The starting design is an 80-residue helical minibinder that lies against a largely helical, hydrophobic surface of its target, a CBS domain-containing protein.

Target sequence: MTTARDIMTPDVTCVGEKETLSAAAHRMADLGVGSLPICGDDDRLKGMITDRDIVVKALAQDRDPGQITAGELGQGKPVTIGADDDVAEILRTMSDHKVRRLPVIDGHRLVGIVAVADVARALPDRPVGDLIDAISEA

Starting binder sequence: SKSELKAEAKEFLEQLLIVMIIMNDSDEDSPEYKLLKRLKKGDISDILEFAREALQIMKENGFNNPKAIEDVKFIIKALQ

Computed backbone of the complex, before any changes:
Amino acid sequence: MTTARDIMTPDVTCVGEKETLSAAAHRMADLGVGSLPICGDDDRLKGMITDRDIVVKALAQDRDPGQITAGELGQGKPVTIGADDDVAEILRTMSDHKVRRLPVIDGHRLVGIVAVADVARALPDRPVGDLIDAISEA
Amino acid sequence: SKSELKAEAKEFLEQLLIVMIIMNDSDEDSPEYKLLKRLKKGDISDILEFAREALQIMKENGFNNPKAIEDVKFIIKALQ
């Protein structure tokens, strides 16, 4: 059974809850990513912020991204996946909440990020692969 | 066995279609969404047909995961 821990990206760069959307955007640009987890002073996951959030919820609303914090947009109610949850649960969660990326939680710790692309790369895996191999040997 | 392959292929194809739906932000009118609904309700005896349709949808959507394409092609070859 393939789990979130098996396919996730384990190095997680957060944006602080009190950092501005401008700071978040710079970090996204520096890292070459379109989203970042929002982490609080207590090192707990508070949400996710995306480049689309900044465009739609700040710029499109004539709000200054230098005056808005990531915590204000992140809402503090993150959709997450457990590190030991399998691919079926990952896909169900992504579908139910209309998200393409999920923070991966082990206990109370943010341990990684799983994206739909990670799932796509893992799909050719066991058990279909095992059965294909068995049929080929017979 | 072929029966075991059909069962695993059904689950694999369901997950493959869900991945495509999420990646493309597909709506209920999309071929991948419609195929997923049919696959979930379908008999395992129809898996060959569903695999062929999934392969065509992968081509039309530009979904070019080589291992996934190879697995779908192998399922088709093994069941025809």

The binder's first helix supplies most of the interface, running from the target's Ile135 and Leu131, past Leu123, to Leu91, Met94 and Val116. Its fourth helix and the preceding loop add contacts with the target's Ala120, Pro124 and Ile132. All structures and binding effects described here are computed, not measured.

## Trial 1: Val19 to Gln and Ile22 to Pro

Both positions lie in the first helix, where Val19 touches the target's Leu91 and Ala120, and Ile22 meets its Met94, Arg100 and Val116. The pair is predicted to be severely damaging, and no reliable bound arrangement emerges. Glutamine brings polarity to a greasy patch and proline interrupts helical hydrogen bonding, so either could be responsible.

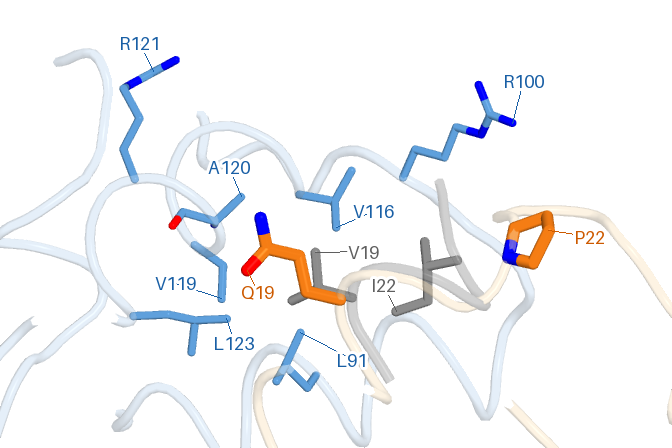
Val19 to Gln and Ile22 to Pro, overlaid on the earlier pose near target Leu91 and Val116, with old side chains gray, new ones orange and target residues blue. Dashes in these pictures mark polar contacts in a single prediction; the description keeps to bonds found in a majority of the models.

## Trial 2: Phe74 to Arg

Phe74, in the fourth helix, rests against the target's Ile132. With arginine here, the design is expected to be a much stronger binder and becomes the current lead. Arg74 keeps that contact and adds a salt bridge to the target's Asp133, while binder Leu5 also reaches Ile132. Arginine probably suits this spot because it combines a nonpolar stem with a positive tip.

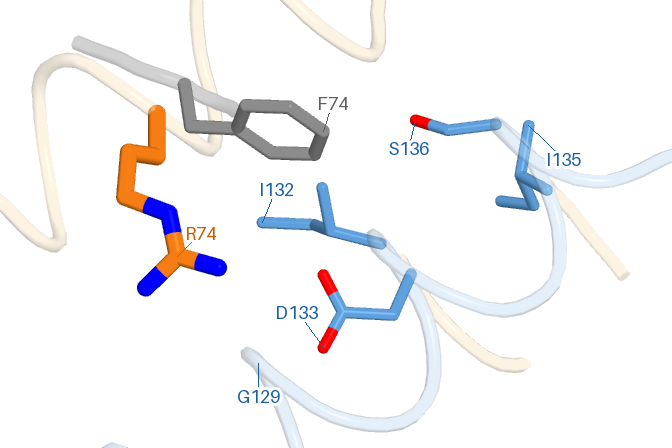
Phe74 to Arg, with target Ile132 and Asp133.

## Trial 3: Arg74 to Tyr

Tyrosine replaces the arginine that spans the target's Ile132 and Asp133. The predicted effect is negative. Tyr74 still touches Ile132, but the salt bridge disappears, as does a contact between binder Val19 and target Val119. Losing the charge pair is the likeliest cause.

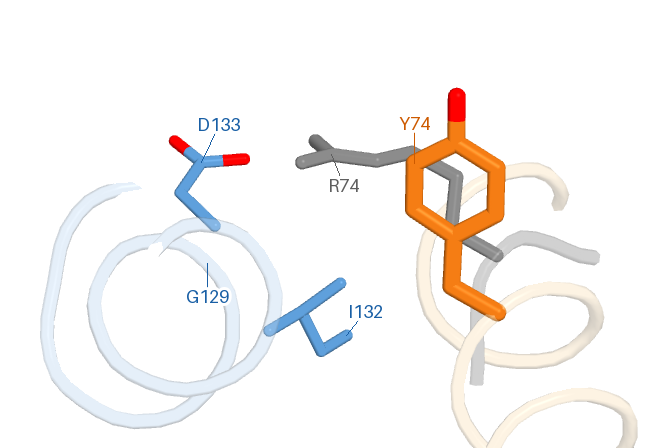
Arg74 to Tyr, with target Gly129, Ile132 and Asp133.

## Trial 4: Asp71 to Pro

Asp71, in the fourth helix, only grazes the target's Asp125. The proline variant is a poorer predicted binder. Pro71 has no consistent target contact, and although binder Glu11 and Gln15 pick up target Arg126, Asn65 loses its hydrogen bond to target Ala120. Proline may distort the helix and shift the neighboring loop.

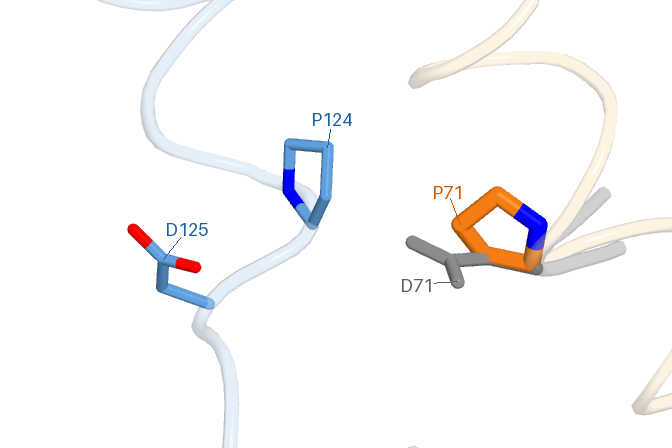
Asp71 to Pro, with target Pro124 and Asp125.

## Trial 5: Glu8 to Asp

In the current lead, Glu8 of the first helix lies against the target's Pro127 and Leu131. Shortening it makes the design less likely to bind, by the model. Asp8 retains only Leu131, which suggests that reach matters even when charge is preserved. Aspartate also generally favors helices less than glutamate does.

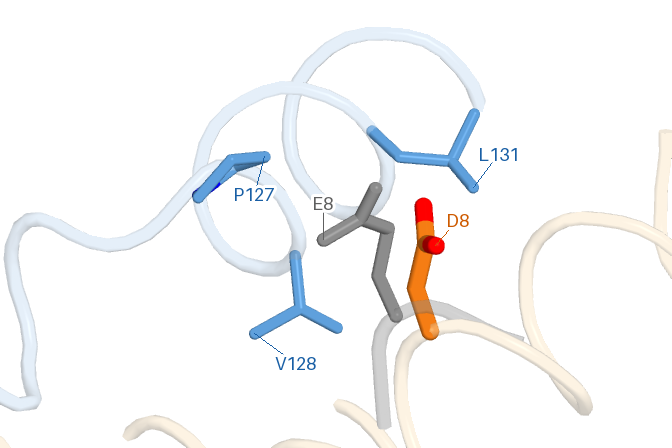
Glu8 to Asp, with target Pro127, Val128 and Leu131.

## Trial 6: Leu5 to Phe

Leu5, early in the first helix, nestles among the target's Leu131, Ile132 and Ile135. Phenylalanine is predicted to be tolerated, with no clear gain, so the leucine stays. The ring touches the same residues, and binder Glu8 gains a salt bridge to target Arg126 while other contacts slip. This patch apparently has room for a larger hydrophobic group.

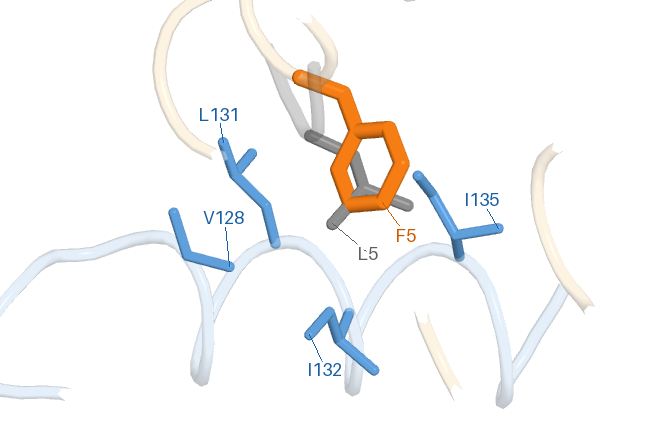
Leu5 to Phe, with target Leu131, Ile132 and Ile135.

## Trial 7: Ala9 to Pro

Ala9 sits within the first helix, just brushing the target's Val128. This substitution is expected to give a weaker binder. Pro9 reaches target Leu131, but binder Glu4, Leu5 and Val19 each lose a contact. A kink in the main binding helix could explain such scattered losses.

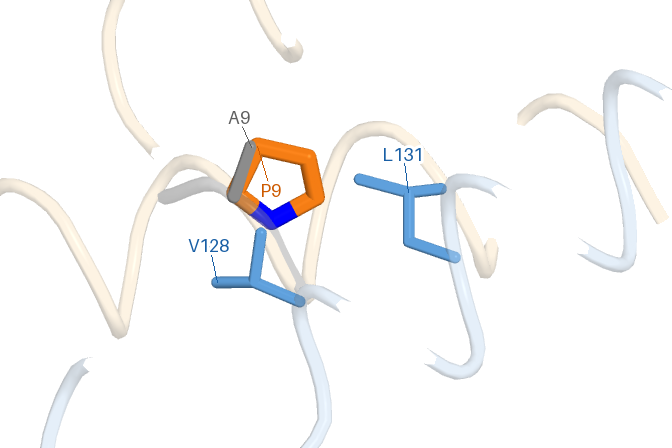
Ala9 to Pro, with target Val128 and Leu131.

## Trial 8: Ile22 to Glu

Ile22 presses against the target's Met94 and Val116 and shares a backbone hydrogen bond with its Arg100. Glutamate is predicted to be highly damaging. The hydrogen bond survives, but the hydrophobic contacts vanish. Despite the nearby arginine, this pocket seems to need a nonpolar side chain.

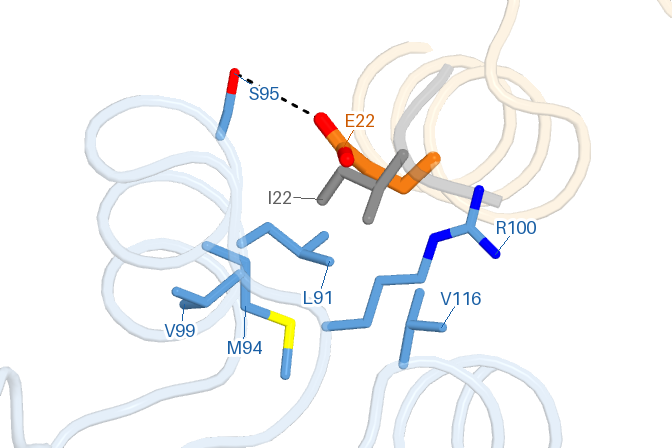
Ile22 to Glu, with target Met94, Arg100 and Val116.

## Trial 9: Glu14 to Thr

Glu14 belongs to the first helix but makes no lasting contact with the target. The threonine version is a better predicted binder and takes over as the current lead, with Arg74 retained. Thr14 does not engage the target either, so the contacts leave this gain unexplained.

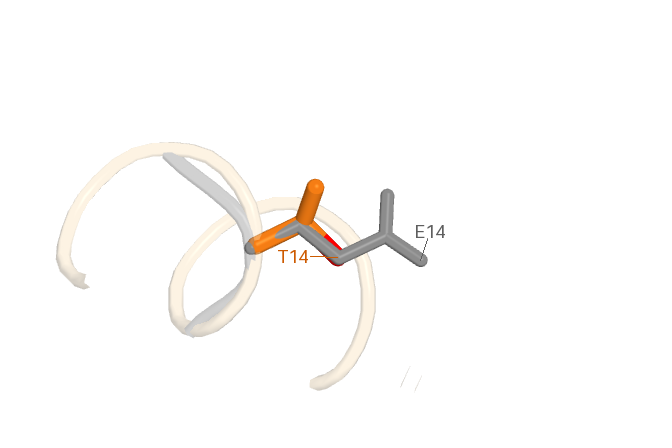
Glu14 to Thr, with no target residue close enough to be drawn.

## Trial 10: Lys2 to Arg

Near the binder's N-terminus, Lys2 leans on the target's Ile135. Although arginine keeps the charge, its predicted effect is negative. Arg2 makes only glancing contact with Ile135, so lysine's hydrocarbon stem may fit better there.

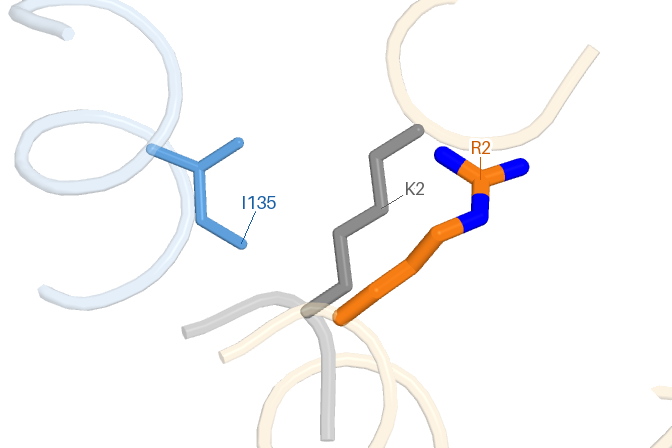
Lys2 to Arg, with target Ile135.

## Trial 11: Ile22 to Glu and Arg74 to Phe

Ile22 contacts the target's Met94, Arg100 and Val116, while Arg74 engages its Ile132 and Asp133. With both replaced, the design is far less likely to bind, by the model, and has no dependable placement on the target. This fits trials 2 and 8, in which each of these side chains fares much worse than the one it replaces here.

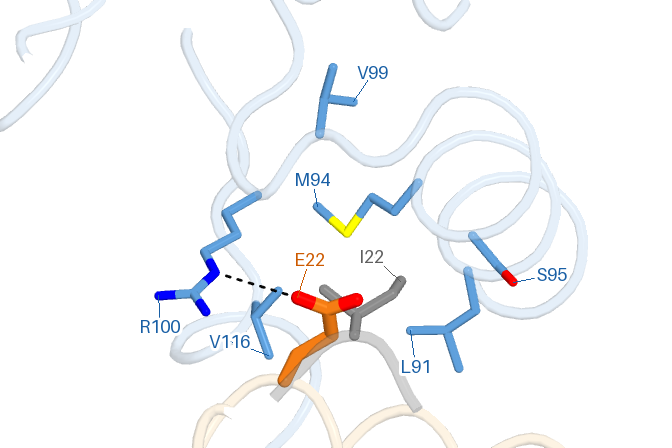
Ile22 to Glu, one of this trial's substitutions, with target Met94, Arg100 and Val116.

## Trial 12: Arg74 to His

Histidine now takes the place of the arginine beside the target's Ile132 and Asp133. The result is a much poorer predicted binder. His74 keeps Ile132 but forms no salt bridge, and a new contact between binder Lys67 and target Pro124 does not compensate. Shorter and mostly uncharged at neutral pH, histidine probably shares the shortcoming of phenylalanine and tyrosine: it offers Asp133 no dependable positive partner.

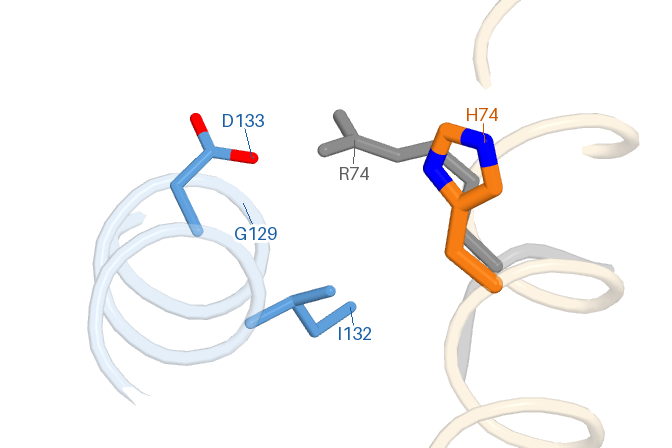
Arg74 to His, with target Gly129, Ile132 and Asp133.

## Trial 13: Ile18 to Met

Ile18, in the first helix, touches the target's Leu91. Methionine leaves predicted binding essentially unchanged and is not carried forward. Met18 preserves the contact, suggesting that a flexible hydrophobic chain serves as well as a branched one. Elsewhere, binder Lys67 meets target Pro124, while binder Glu8 approaches the like-charged target Asp125.

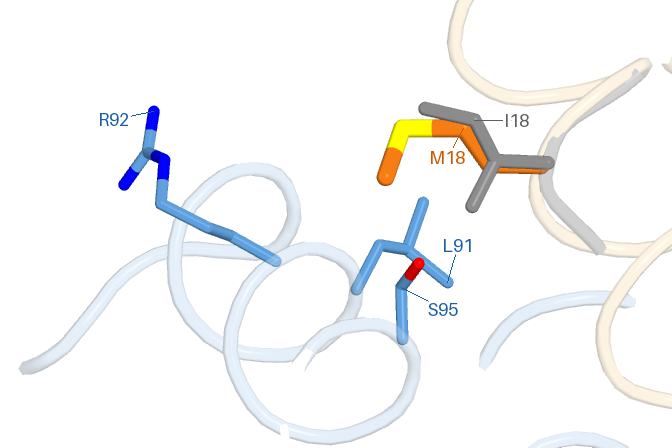
Ile18 to Met, with target Leu91, Arg92 and Ser95.

## Trial 14: Val19 to Arg and Ile75 to Ser

Val19 fits among the target's Leu91, Val116 and Ala120, and Ile75 in the fourth helix touches its Val128. Together, the substitutions have a strongly negative predicted effect, and the model finds no convincing complex. Arginine may crowd a nonpolar site with bulk and charge, while serine removes hydrophobic surface. Their separate effects are unknown.

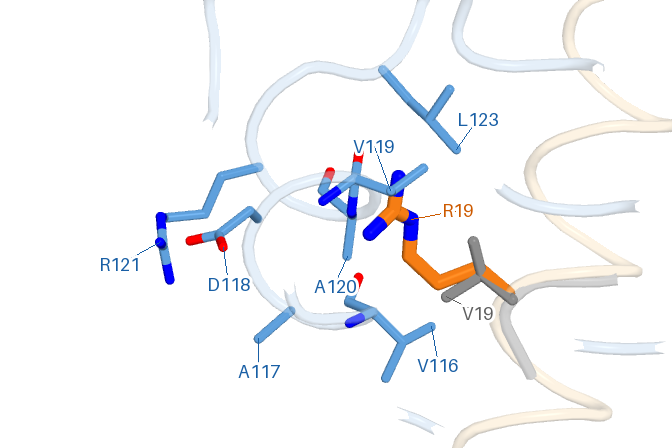
Val19 to Arg, overlaid on the earlier pose near target Val116, Val119 and Ala120.

## Trial 15: Leu5 to Gly

This substitution removes the side chain that sits among the target's Leu131, Ile132 and Ile135. It is predicted to be damaging. Gly5 merely skims the surface and the interface rearranges: binder Lys2 gains a backbone hydrogen bond to target Ala134, but Arg74 loses its salt bridge. Since phenylalanine is tolerated, hydrophobic bulk probably matters here, though glycine may also loosen the helix.

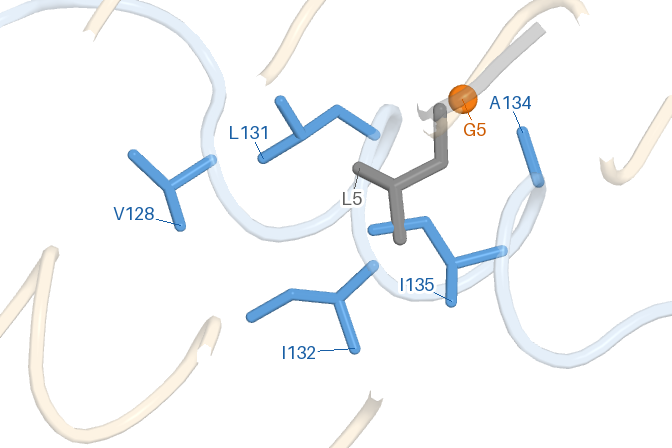
Leu5 to Gly, with target Leu131, Ile132, Ala134 and Ile135.

## Trial 16: Glu8 to Lys

In the current lead, Glu8 touches the target's Leu131 and forms a salt bridge with its Arg126. Reversing the charge is expected to make a weaker binder. Lys8 keeps Leu131 but loses Arg126, which would tend to repel it. Taken with the aspartate trial, this suggests that both glutamate's length and its charge are useful.

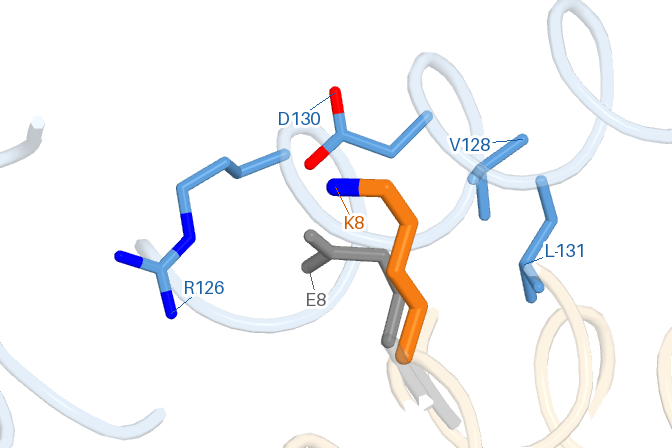
Glu8 to Lys, with target Arg126 and Leu131.

## Trial 17: Asn65 to Tyr and Ala68 to Asn

Asn65, in the loop before the fourth helix, hydrogen-bonds to the backbone of the target's Ala120, while Ala68 in that helix has no regular target contact. The combination is predicted to be advantageous and becomes the current lead, keeping Thr14 and Arg74.

Tyr65 lies against target Ala120 and Arg121, and Asn68 hydrogen-bonds to the backbone of target Ala120 and Leu123, although binder Val19 loses touch with Ala120. The new asparagine seems to take over the polar role while the ring adds contact surface. Neither substitution is tested alone, so the credit belongs to the pair.

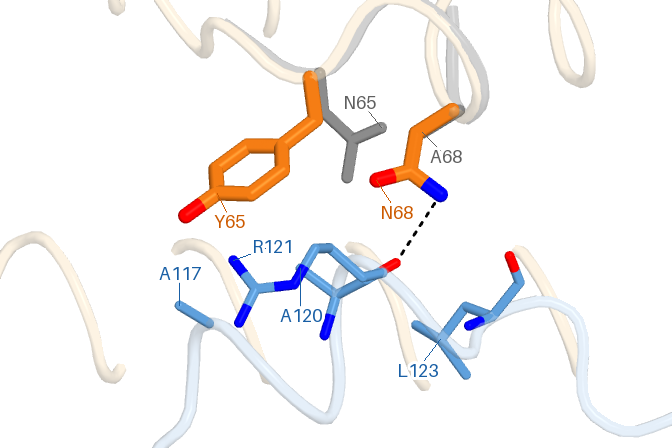
Asn65 to Tyr and Ala68 to Asn, with target Ala120, Arg121 and Leu123.

## Trial 18: Leu5 to Ile and Leu16 to Trp

Leu5 contacts the target's Leu131, Ile132 and Ile135, and Leu16, farther along the same helix, meets its Leu123. This variant is expected to be a far weaker binder. Ile5 trades Ile132 for Ala134, and Trp16 adds Ala120. The fourth helix gains contacts, but binder Lys2, Glu4 and Glu8 lose some of theirs. Tryptophan's bulk, isoleucine's branching or both may displace the first helix.

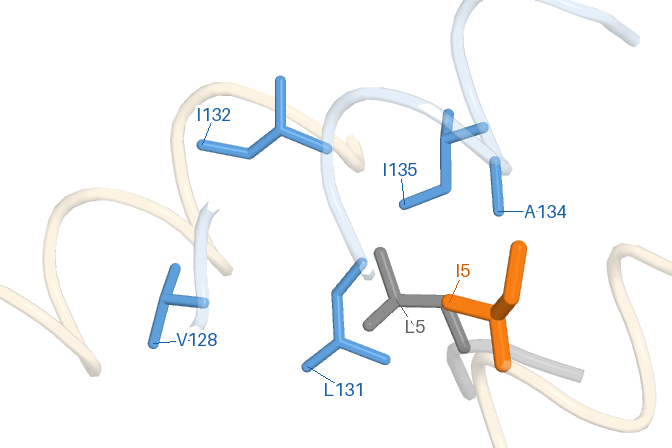
Leu5 to Ile, one of this trial's substitutions, with target Leu131, Ile132, Ala134 and Ile135.

## Trial 19: Gln15 to Asn

Gln15, midway along the first helix, lies between the target's Leu91 and Leu123. With the shorter amide, the design is less likely to bind, by the model. Asn15 still touches both leucines, but binder Glu4, Leu5 and Glu8 lose contacts with target Leu131, Ile132 and Arg126, respectively. The local contacts give no clear explanation, though asparagine's lower helix propensity may contribute.

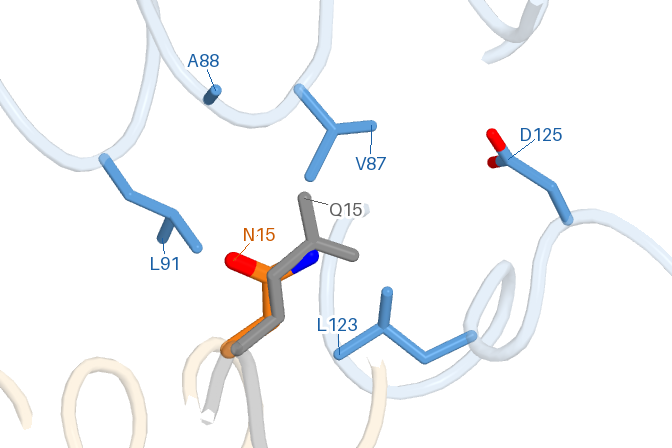
Gln15 to Asn, with target Leu91 and Leu123.

## The final design

The best design overall comes from trial 17 and carries Glu14 to Thr, Asn65 to Tyr, Ala68 to Asn and Phe74 to Arg. It is a much better predicted binder than the starting design, and its interface is modelled with confidence.

Final binder sequence: SKSELKAEAKEFLTQLLIVMIIMNDSDEDSPEYKLLKRLKKGDISDILEFAREALQIMKENGFNYPKNIEDVKRIIKALQ

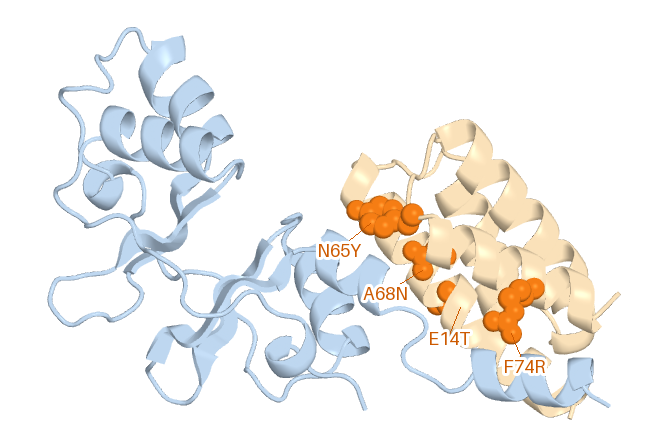
The whole final complex, with the target pale blue, the binder pale orange and the side chains that differ from the start as orange spheres.

## What this target wants

The predictions favor an unbroken first helix with a hydrophobic face. Binder position 5 suits leucine or phenylalanine against target Leu131, Ile132 and Ile135, and position 18 suits isoleucine or methionine against target Leu91. Ile22 is favored beside target Met94 and Val116. Binder Phe12, Leu16, Val19, Met23 and Ile75 complete the nonpolar surface, although none is tested alone.

Around that surface, the model prefers well-matched polar groups. The clearest case is binder Arg74, which touches target Ile132 and pairs with Asp133. Binder Glu8 complements target Arg126, and Tyr65 with Asn68 engages the target stretch from Ala120 to Leu123. Lys2, Thr14 and Gln15 also fare better than the alternatives tried, for less certain reasons.

The predictions argue against proline within the binding helices, charge in the pocket around binder position 22, glycine at position 5, shortening or charge reversal at position 8, and aromatic rings in place of Arg74.